The binder, a nanobody, covers a surface of ribonuclease P protein component 2 from Archaeoglobales where helices lie beside the edge of a β-sheet. The site mixes hydrophobic side chains, charged groups and exposed backbone. All structures and binding effects described here come from computation, not experiment.

Target sequence: MKRLPPSLRHRKRYIAFRIIGLRTSDRTSDQSENIKKVAHKLMENLISLFGEVGLTNSSVWIEYMENEYGIIRCSNESLDKVMIAFSLISEIDGVKVLPITLGVSGTIKRCKMKYLKGGVESANATDGL

Starting nanobody: QVQLVESGGGSVQAGGSLRLSCAASGYSLSNFLIGWFRQAPGKEREGVAALAAAEGETYYADSVKGRFTVSLDNAKNTVYLQMNSLKPEDTALYYCAAIFGLSSGRLNAKLYAYWGQGTQVTVSA

Residues are numbered sequentially along each chain, not by an antibody scheme. Every mutation is in the binder, and each step is compared with the parent sequence, the best design up to that point.

## Step 1: Tyr27 and Tyr112

This step combines p.Tyr27Arg and p.Tyr112Asp. In CDR1, Tyr27 rests against target Ile47, while Tyr112 in CDR3 grazes target Lys36. Predicted binding is weaker, and the parent stays. The variant has no reliable pose. Placing a charge beside hydrophobic Ile47 may be costly, but either mutation could be responsible.

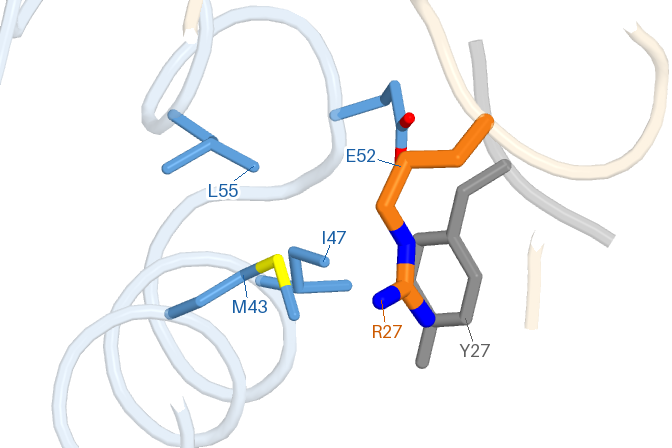
p.Tyr27Arg near target Met43, Ile47, Glu52 and Leu55, with the old side chain gray, the new one orange and target residues blue. In every panel, a dashed line is a polar contact in that particular model; the text follows the consensus of the predictions, so the two can differ.

## Step 2: Tyr27 and Leu33

Here p.Tyr27Arg comes with p.Leu33Gly, changing the CDR1 residues that meet target Ile47 and Trp61, respectively. The calculation disfavors the pair, which is dropped. No dependable pose emerges, perhaps because two hydrophobic contacts are disturbed together; glycine may also loosen the loop.

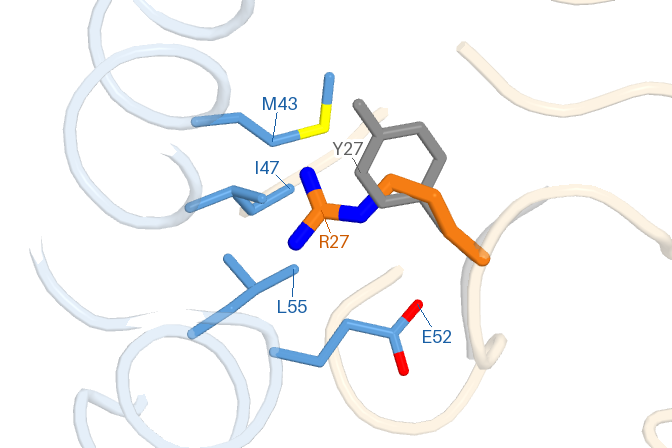
p.Tyr27Arg, laid onto the parent's pose, near target Met43, Ile47, Glu52 and Leu55.

## Step 3: Phe32 and Ser104

The mutations are p.Phe32Leu, at a CDR1 ring lying against target Met43, and p.Ser104Asn, at a CDR3 residue that just reaches target Glu63. The variant is inferior by the score and is not kept. Its placement is uncertain. Leucine may fit Met43 less well than a flat ring does, though its effect is not isolated.

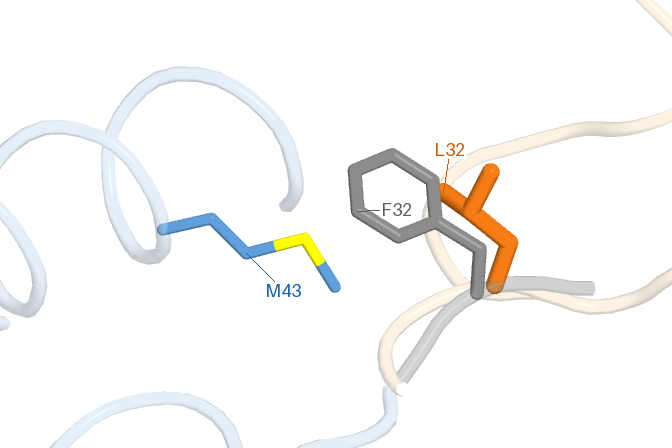
p.Phe32Leu beside target Met43.

## Step 4: Gly26 and Leu111

In p.Gly26Arg and p.Leu111Ser, the CDR1 glycine skims target Glu52 and the CDR3 leucine leans on target Ser32. Predicted binding is about the same, so the parent stays. Arg26 forms no salt bridge with Glu52, and Ser111 only brushes target Ser32 and Lys36. Both positions appear peripheral, unless their effects cancel.

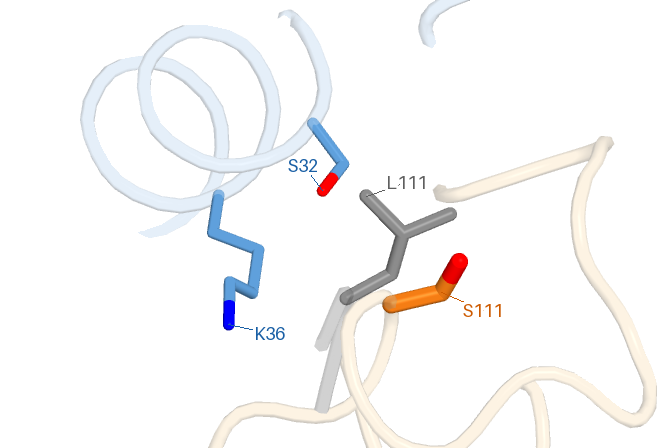
p.Leu111Ser near target Ser32 and Lys36.

## Step 5: Tyr27 and Ser28

Next, p.Tyr27Lys replaces the ring on target Ile47, and p.Ser28Ala alters a neighbor in faint contact with target Glu52. Predicted binding weakens, and both are discarded. The model cannot settle on a pose. Every variant with a positive charge at position 27 fares worse, suggesting that Ile47 prefers an uncharged partner, although each carries a second mutation.

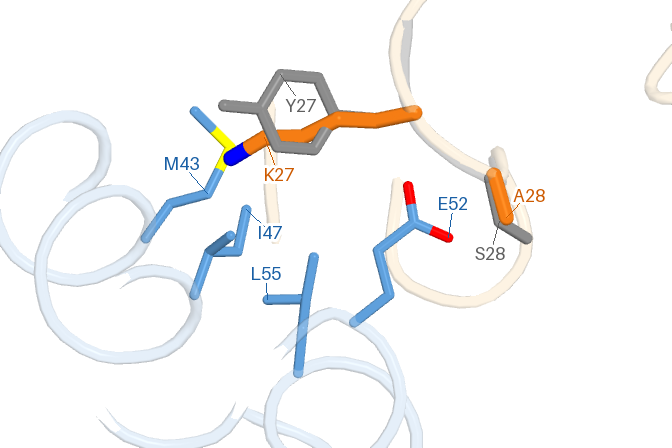
p.Tyr27Lys and p.Ser28Ala, laid onto the parent's pose, near target Met43, Ile47, Glu52 and Leu55.

## Step 6: Leu102 and Ala113

CDR3 receives p.Leu102Val and p.Ala113Pro. Leu102 sits against target Ile35, and Ala113 hardly reaches target Lys36. The calculation favors this pair, and the variant becomes the parent sequence.

Val102 keeps the Ile35 contact, and Pro113 now packs against Lys36. CDR1 also adjusts: binder Asn31 trades its hydrogen bond to the backbone of target Leu55 for one to Val60, and binder Tyr27 reaches Leu55. Branched valine and cyclic proline both restrict the backbone and may steady CDR3, but their contributions cannot be separated.

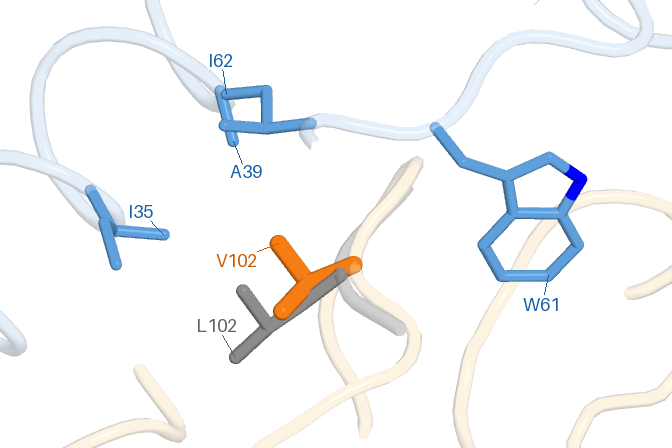
p.Leu102Val near target Ile35, Ala39, Trp61 and Ile62.

## Step 7: Phe32

On its own, p.Phe32Tyr adds a hydroxyl to the ring that contacts target Met43. Predicted binding is much weaker, and phenylalanine stays. No trustworthy pose is found. The hydroxyl may lack room or a polar partner; together with the leucine variant, this suggests a close fit around phenylalanine.

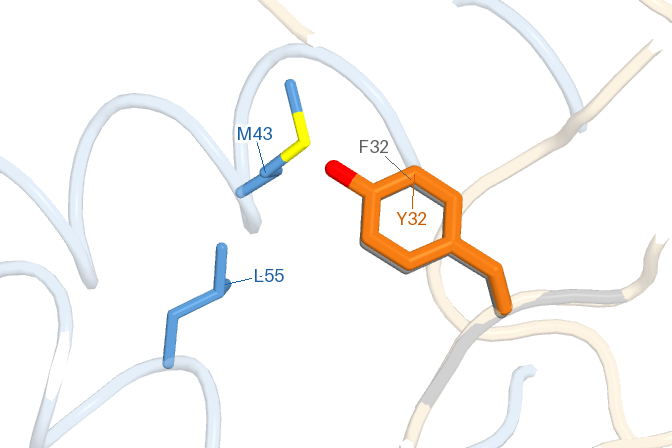
p.Phe32Tyr, laid onto the parent's pose, near target Met43 and Leu55.

## Step 8: Asn31

The mutation p.Asn31Glu changes a CDR1 residue that hydrogen-bonds to the backbone of target Ser59 and Val60. By the score it is far inferior, and it is dropped. The binder's position becomes uncertain. Asparagine can donate hydrogen bonds to backbone carbonyls, whereas the longer, charged glutamate cannot, which may explain the loss.

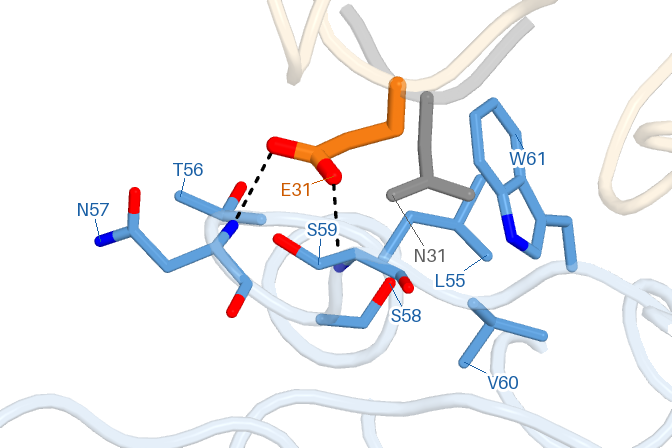
p.Asn31Glu beside the target segment from Leu55 to Trp61.

## Step 9: Lys110

In CDR3, p.Lys110Ile replaces a residue that forms a salt bridge with target Asp30 and uses its backbone to hydrogen-bond to target Lys36. The calculation strongly disfavors it, so lysine remains. There is no reliable pose. Isoleucine cannot pair with Asp30, and its branching might also disturb the backbone bond.

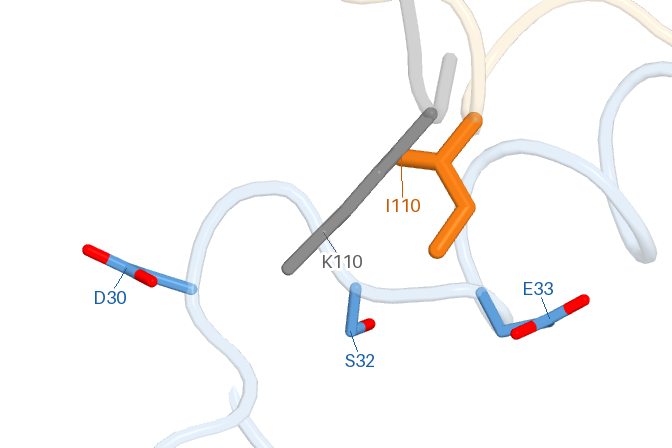
p.Lys110Ile near target Asp30, Ser32 and Glu33.

## Step 10: Ser104

The single mutation p.Ser104Leu alters a CDR3 residue with no consistent target contact in the current parent. Predicted binding is much stronger, and the variant is the new parent sequence.

Leu104 nestles against target Ile35, Ile62, Glu63 and Tyr64, and binder Val102 gains contact with Ile62, although binder Ala54 leaves target Trp61. Leucine probably fills a largely hydrophobic space between helix and strand that small, polar serine leaves open.

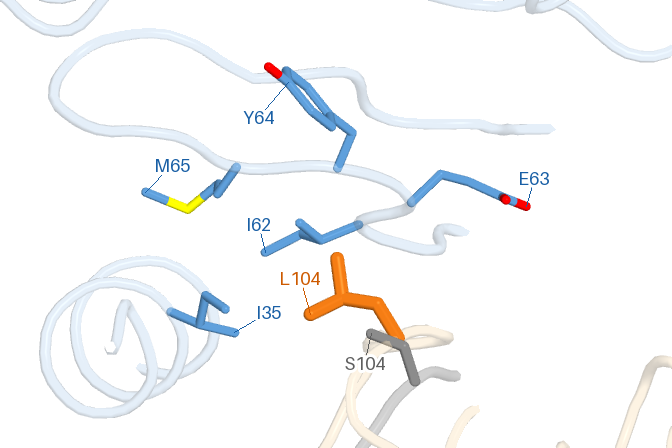
p.Ser104Leu among target Ile35, Ile62, Glu63, Tyr64 and Met65.

## Step 11: Leu33 and Pro113

This step pairs p.Leu33Tyr with p.Pro113Asn. Leu33 now only grazes target Trp61, while Pro113 rests on target Lys36. The result is far inferior by the score, and neither is kept. Tyr33 packs against Trp61 and Asn113 hydrogen-bonds to Lys36, but binder Asn31 loses its hold on target Val60 and Trp61. The larger ring may displace CDR1, or CDR3 may miss proline's rigidity.

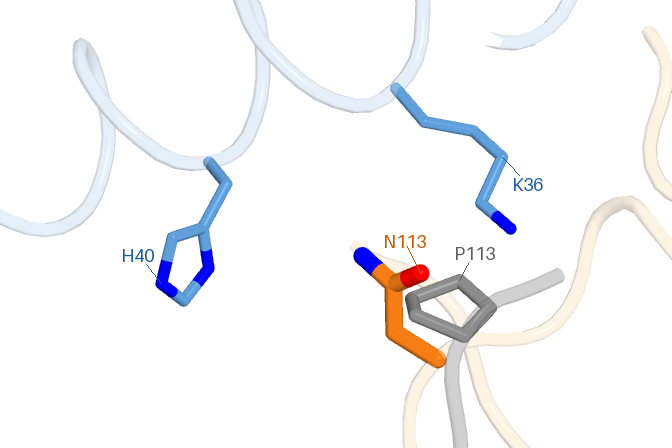
p.Pro113Asn near target Lys36 and His40.

## Step 12: Asn31 and Tyr114

With p.Asn31Ser comes p.Tyr114Lys. Asn31 bonds to the backbone of target Val60 and contacts Trp61; Tyr114 in CDR3 lightly touches target His40 and Met43. Predicted binding becomes much weaker, leaving the parent in place. The pose is unresolved. Serine may be too short to replace the amide, consistent with the need for asparagine suggested by step 8, but Lys114 could contribute.

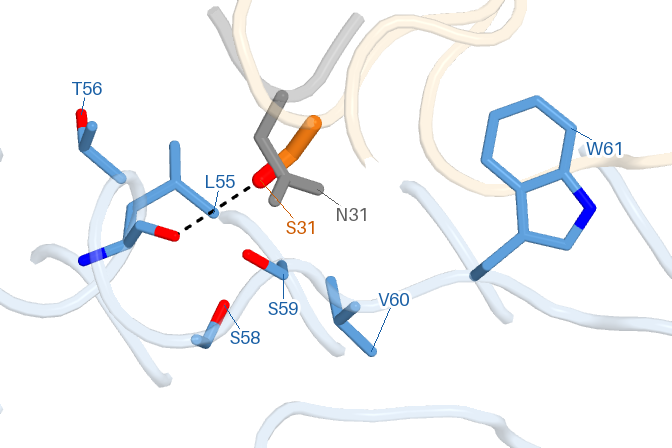
p.Asn31Ser near target Leu55, Thr56, Ser58, Ser59, Val60 and Trp61.

## Step 13: Glu55 and Ile99

Both p.Glu55Asp and p.Ile99Val shorten a side chain by one carbon. Binder Glu55, in CDR2, forms salt bridges with target Lys12 and Arg73 and hydrogen-bonds to Trp61; Ile99, in CDR3, lies against target Lys36 and Ala39. The pair is heavily disfavored by the calculation and is set aside. Asp55 retains only the Arg73 bridge, and Val99 has no lasting contact. Reach seems to matter at one or both positions.

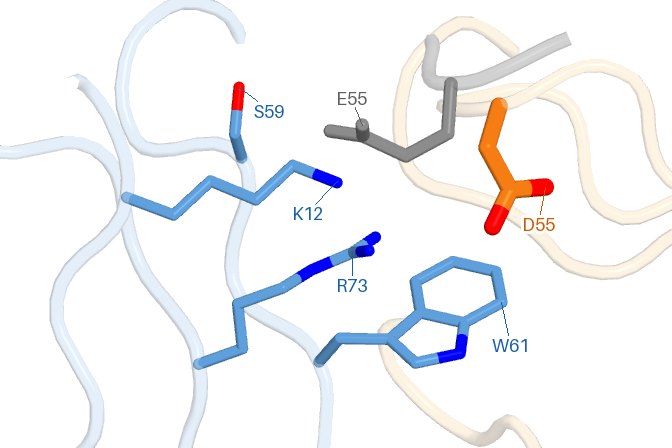
p.Glu55Asp near target Lys12, Ser59, Trp61 and Arg73.

## Step 14: Gly26 and Gly101

Two glycines change in p.Gly26Phe and p.Gly101Ser. Gly26 skims target Glu52, and Gly101 in CDR3 pairs backbone to backbone with target Ile62. Predicted binding is far weaker, and both glycines stay.

Phe26 gains no real contact. Ser101 keeps the Ile62 bond and adds one to the backbone of target Val60, while binder Asn31 shifts from Val60 to target Leu55, Thr56 and Ser58. Serine may crowd Asn31 out, though a role for Phe26 is not excluded.

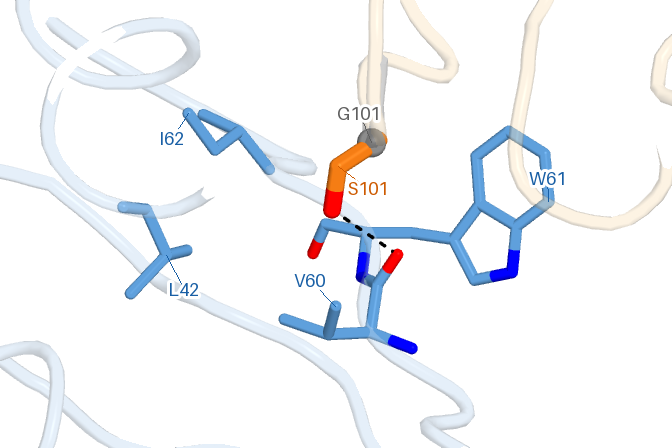
p.Gly101Ser near target Leu42, Val60, Trp61 and Ile62.

## Step 15: Ala52 and Gly105

The mutations are p.Ala52Asn, at a CDR2 contact with target Trp61, and p.Gly105Leu, at a CDR3 position without a regular partner. This variant is superior by the score and takes over as the parent sequence.

Asn52 stays on Trp61, and binder Ala54 rejoins that ring as binder Glu55 leaves it. Leu105 covers target Ser32 and Ile35. Extending the hydrophobic cover beside Leu104 plausibly helps, but neither mutation is tested alone.

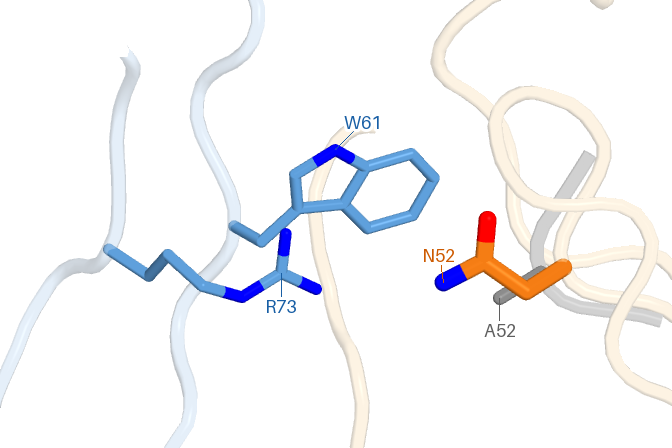
p.Ala52Asn near target Trp61 and Arg73.

## Step 16: Ile99

Alone, p.Ile99Gln replaces the side chain lying against target Lys36 and Ala39. The calculation disfavors it by a wide margin, so isoleucine remains. No convincing pose results. A polar amide probably suits Ala39 and the lysine's aliphatic stem poorly. With the valine variant, this suggests a need for both hydrophobicity and length.

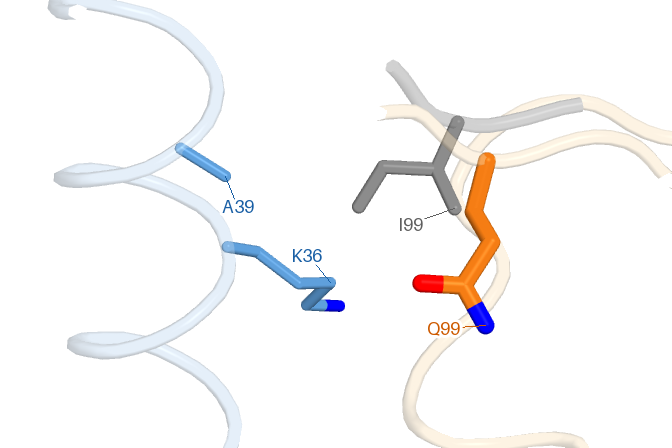
p.Ile99Gln near target Lys36 and Ala39.

## Step 17: Ser103 and Leu105

CDR3 takes p.Ser103Thr and p.Leu105Val. Ser103 contacts target Trp61 and shares a backbone hydrogen bond with target Ile62, while Leu105 covers target Ser32 and Ile35. Predicted binding is much weaker, and the parent is retained. Thr103 keeps Trp61 but loses the backbone bond, and Val105 makes no steady contact. Threonine's branch may distort the strand pairing, and valine may be too short.

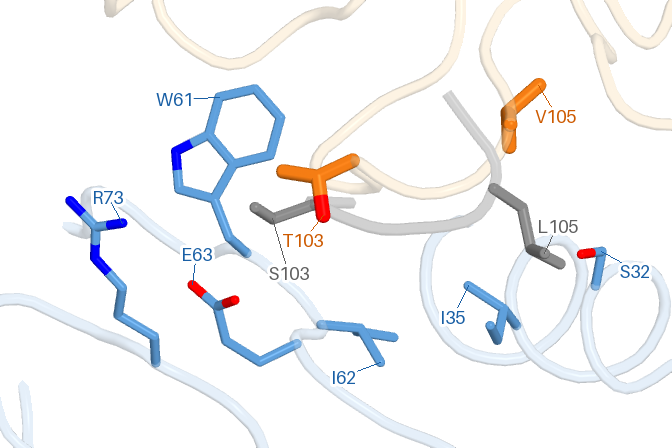
p.Ser103Thr and p.Leu105Val near target Ser32, Ile35, Trp61, Ile62 and Glu63.

## Step 18: Phe100 and Leu104

Here p.Phe100Asn accompanies p.Leu104Trp in CDR3. Phe100 sits among target Met43, Leu46, Leu55 and Val60, and Leu104 among target Ile35, Ile62, Glu63 and Tyr64. The variant is far inferior by the score and is not adopted. It lacks a dependable pose. Asparagine likely leaves a hydrophobic hollow unfilled, and tryptophan may overfill the other site; either could suffice.

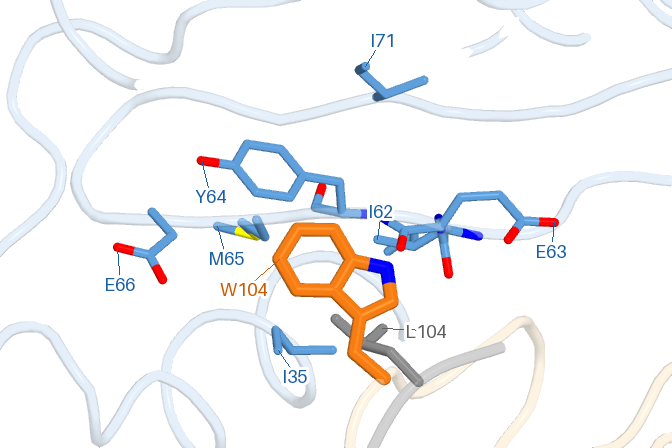
p.Leu104Trp, laid onto the parent's pose, near target Ile35, Ile62, Glu63, Tyr64 and Met65.

## The resulting design

The best design is the step 15 variant, carrying p.Ala52Asn, p.Leu102Val, p.Ser104Leu, p.Gly105Leu and p.Ala113Pro. Its predicted binding is much stronger than that of the starting nanobody, and its interface is modelled with confidence.

Final sequence: QVQLVESGGGSVQAGGSLRLSCAASGYSLSNFLIGWFRQAPGKEREGVAALNAAEGETYYADSVKGRFTVSLDNAKNTVYLQMNSLKPEDTALYYCAAIFGVSLLRLNAKLYPYWGQGTQVTVSA

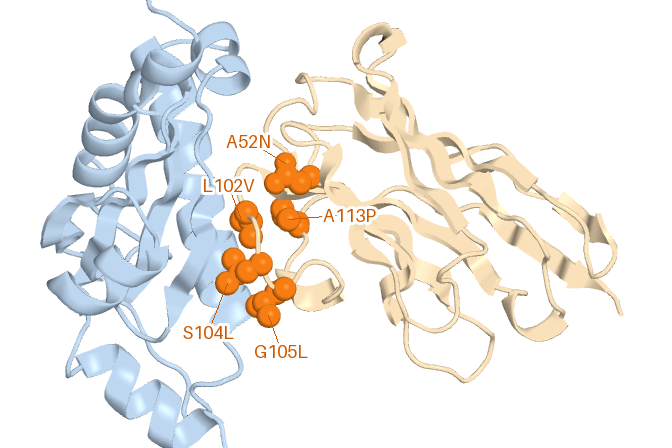
The whole final complex, with the target pale blue, the binder pale orange and side chains that differ from the start as orange spheres.

## What this target wants

The predictions favor well-fitted hydrophobic side chains along the target's helices. Binder Phe100 fills the hollow around Met43, Leu46, Leu55 and Val60, with Phe32 on Met43, Tyr27 on Ile47, and Ile99 and Pro113 on Lys36. Binder Val102, Leu104 and Leu105 cover target Ile35, with Leu104 providing the clearest individual gain.

Along the target's strand edge, they favor small residues at binder positions 101 and 103, whose backbones pair with Ile62, and Asn31 bonding to the backbone of Ser59 and Val60. Binder Glu55 supplies a negative charge for target Arg73, and Lys110 is best retained near target Asp30 and Lys36.

Single mutations argue against tyrosine at binder position 32, glutamate at 31, isoleucine at 110 and glutamine at 99. Paired mutations argue, less firmly, against positive charge at 27, shorter side chains at 55, 99 or 105, larger ones at 101 or 103, a polar residue at 100 and tryptophan at 104. A new hydrogen bond is not enough in itself: variants that gain one while displacing binder Asn31 from target Val60 have much weaker predicted binding.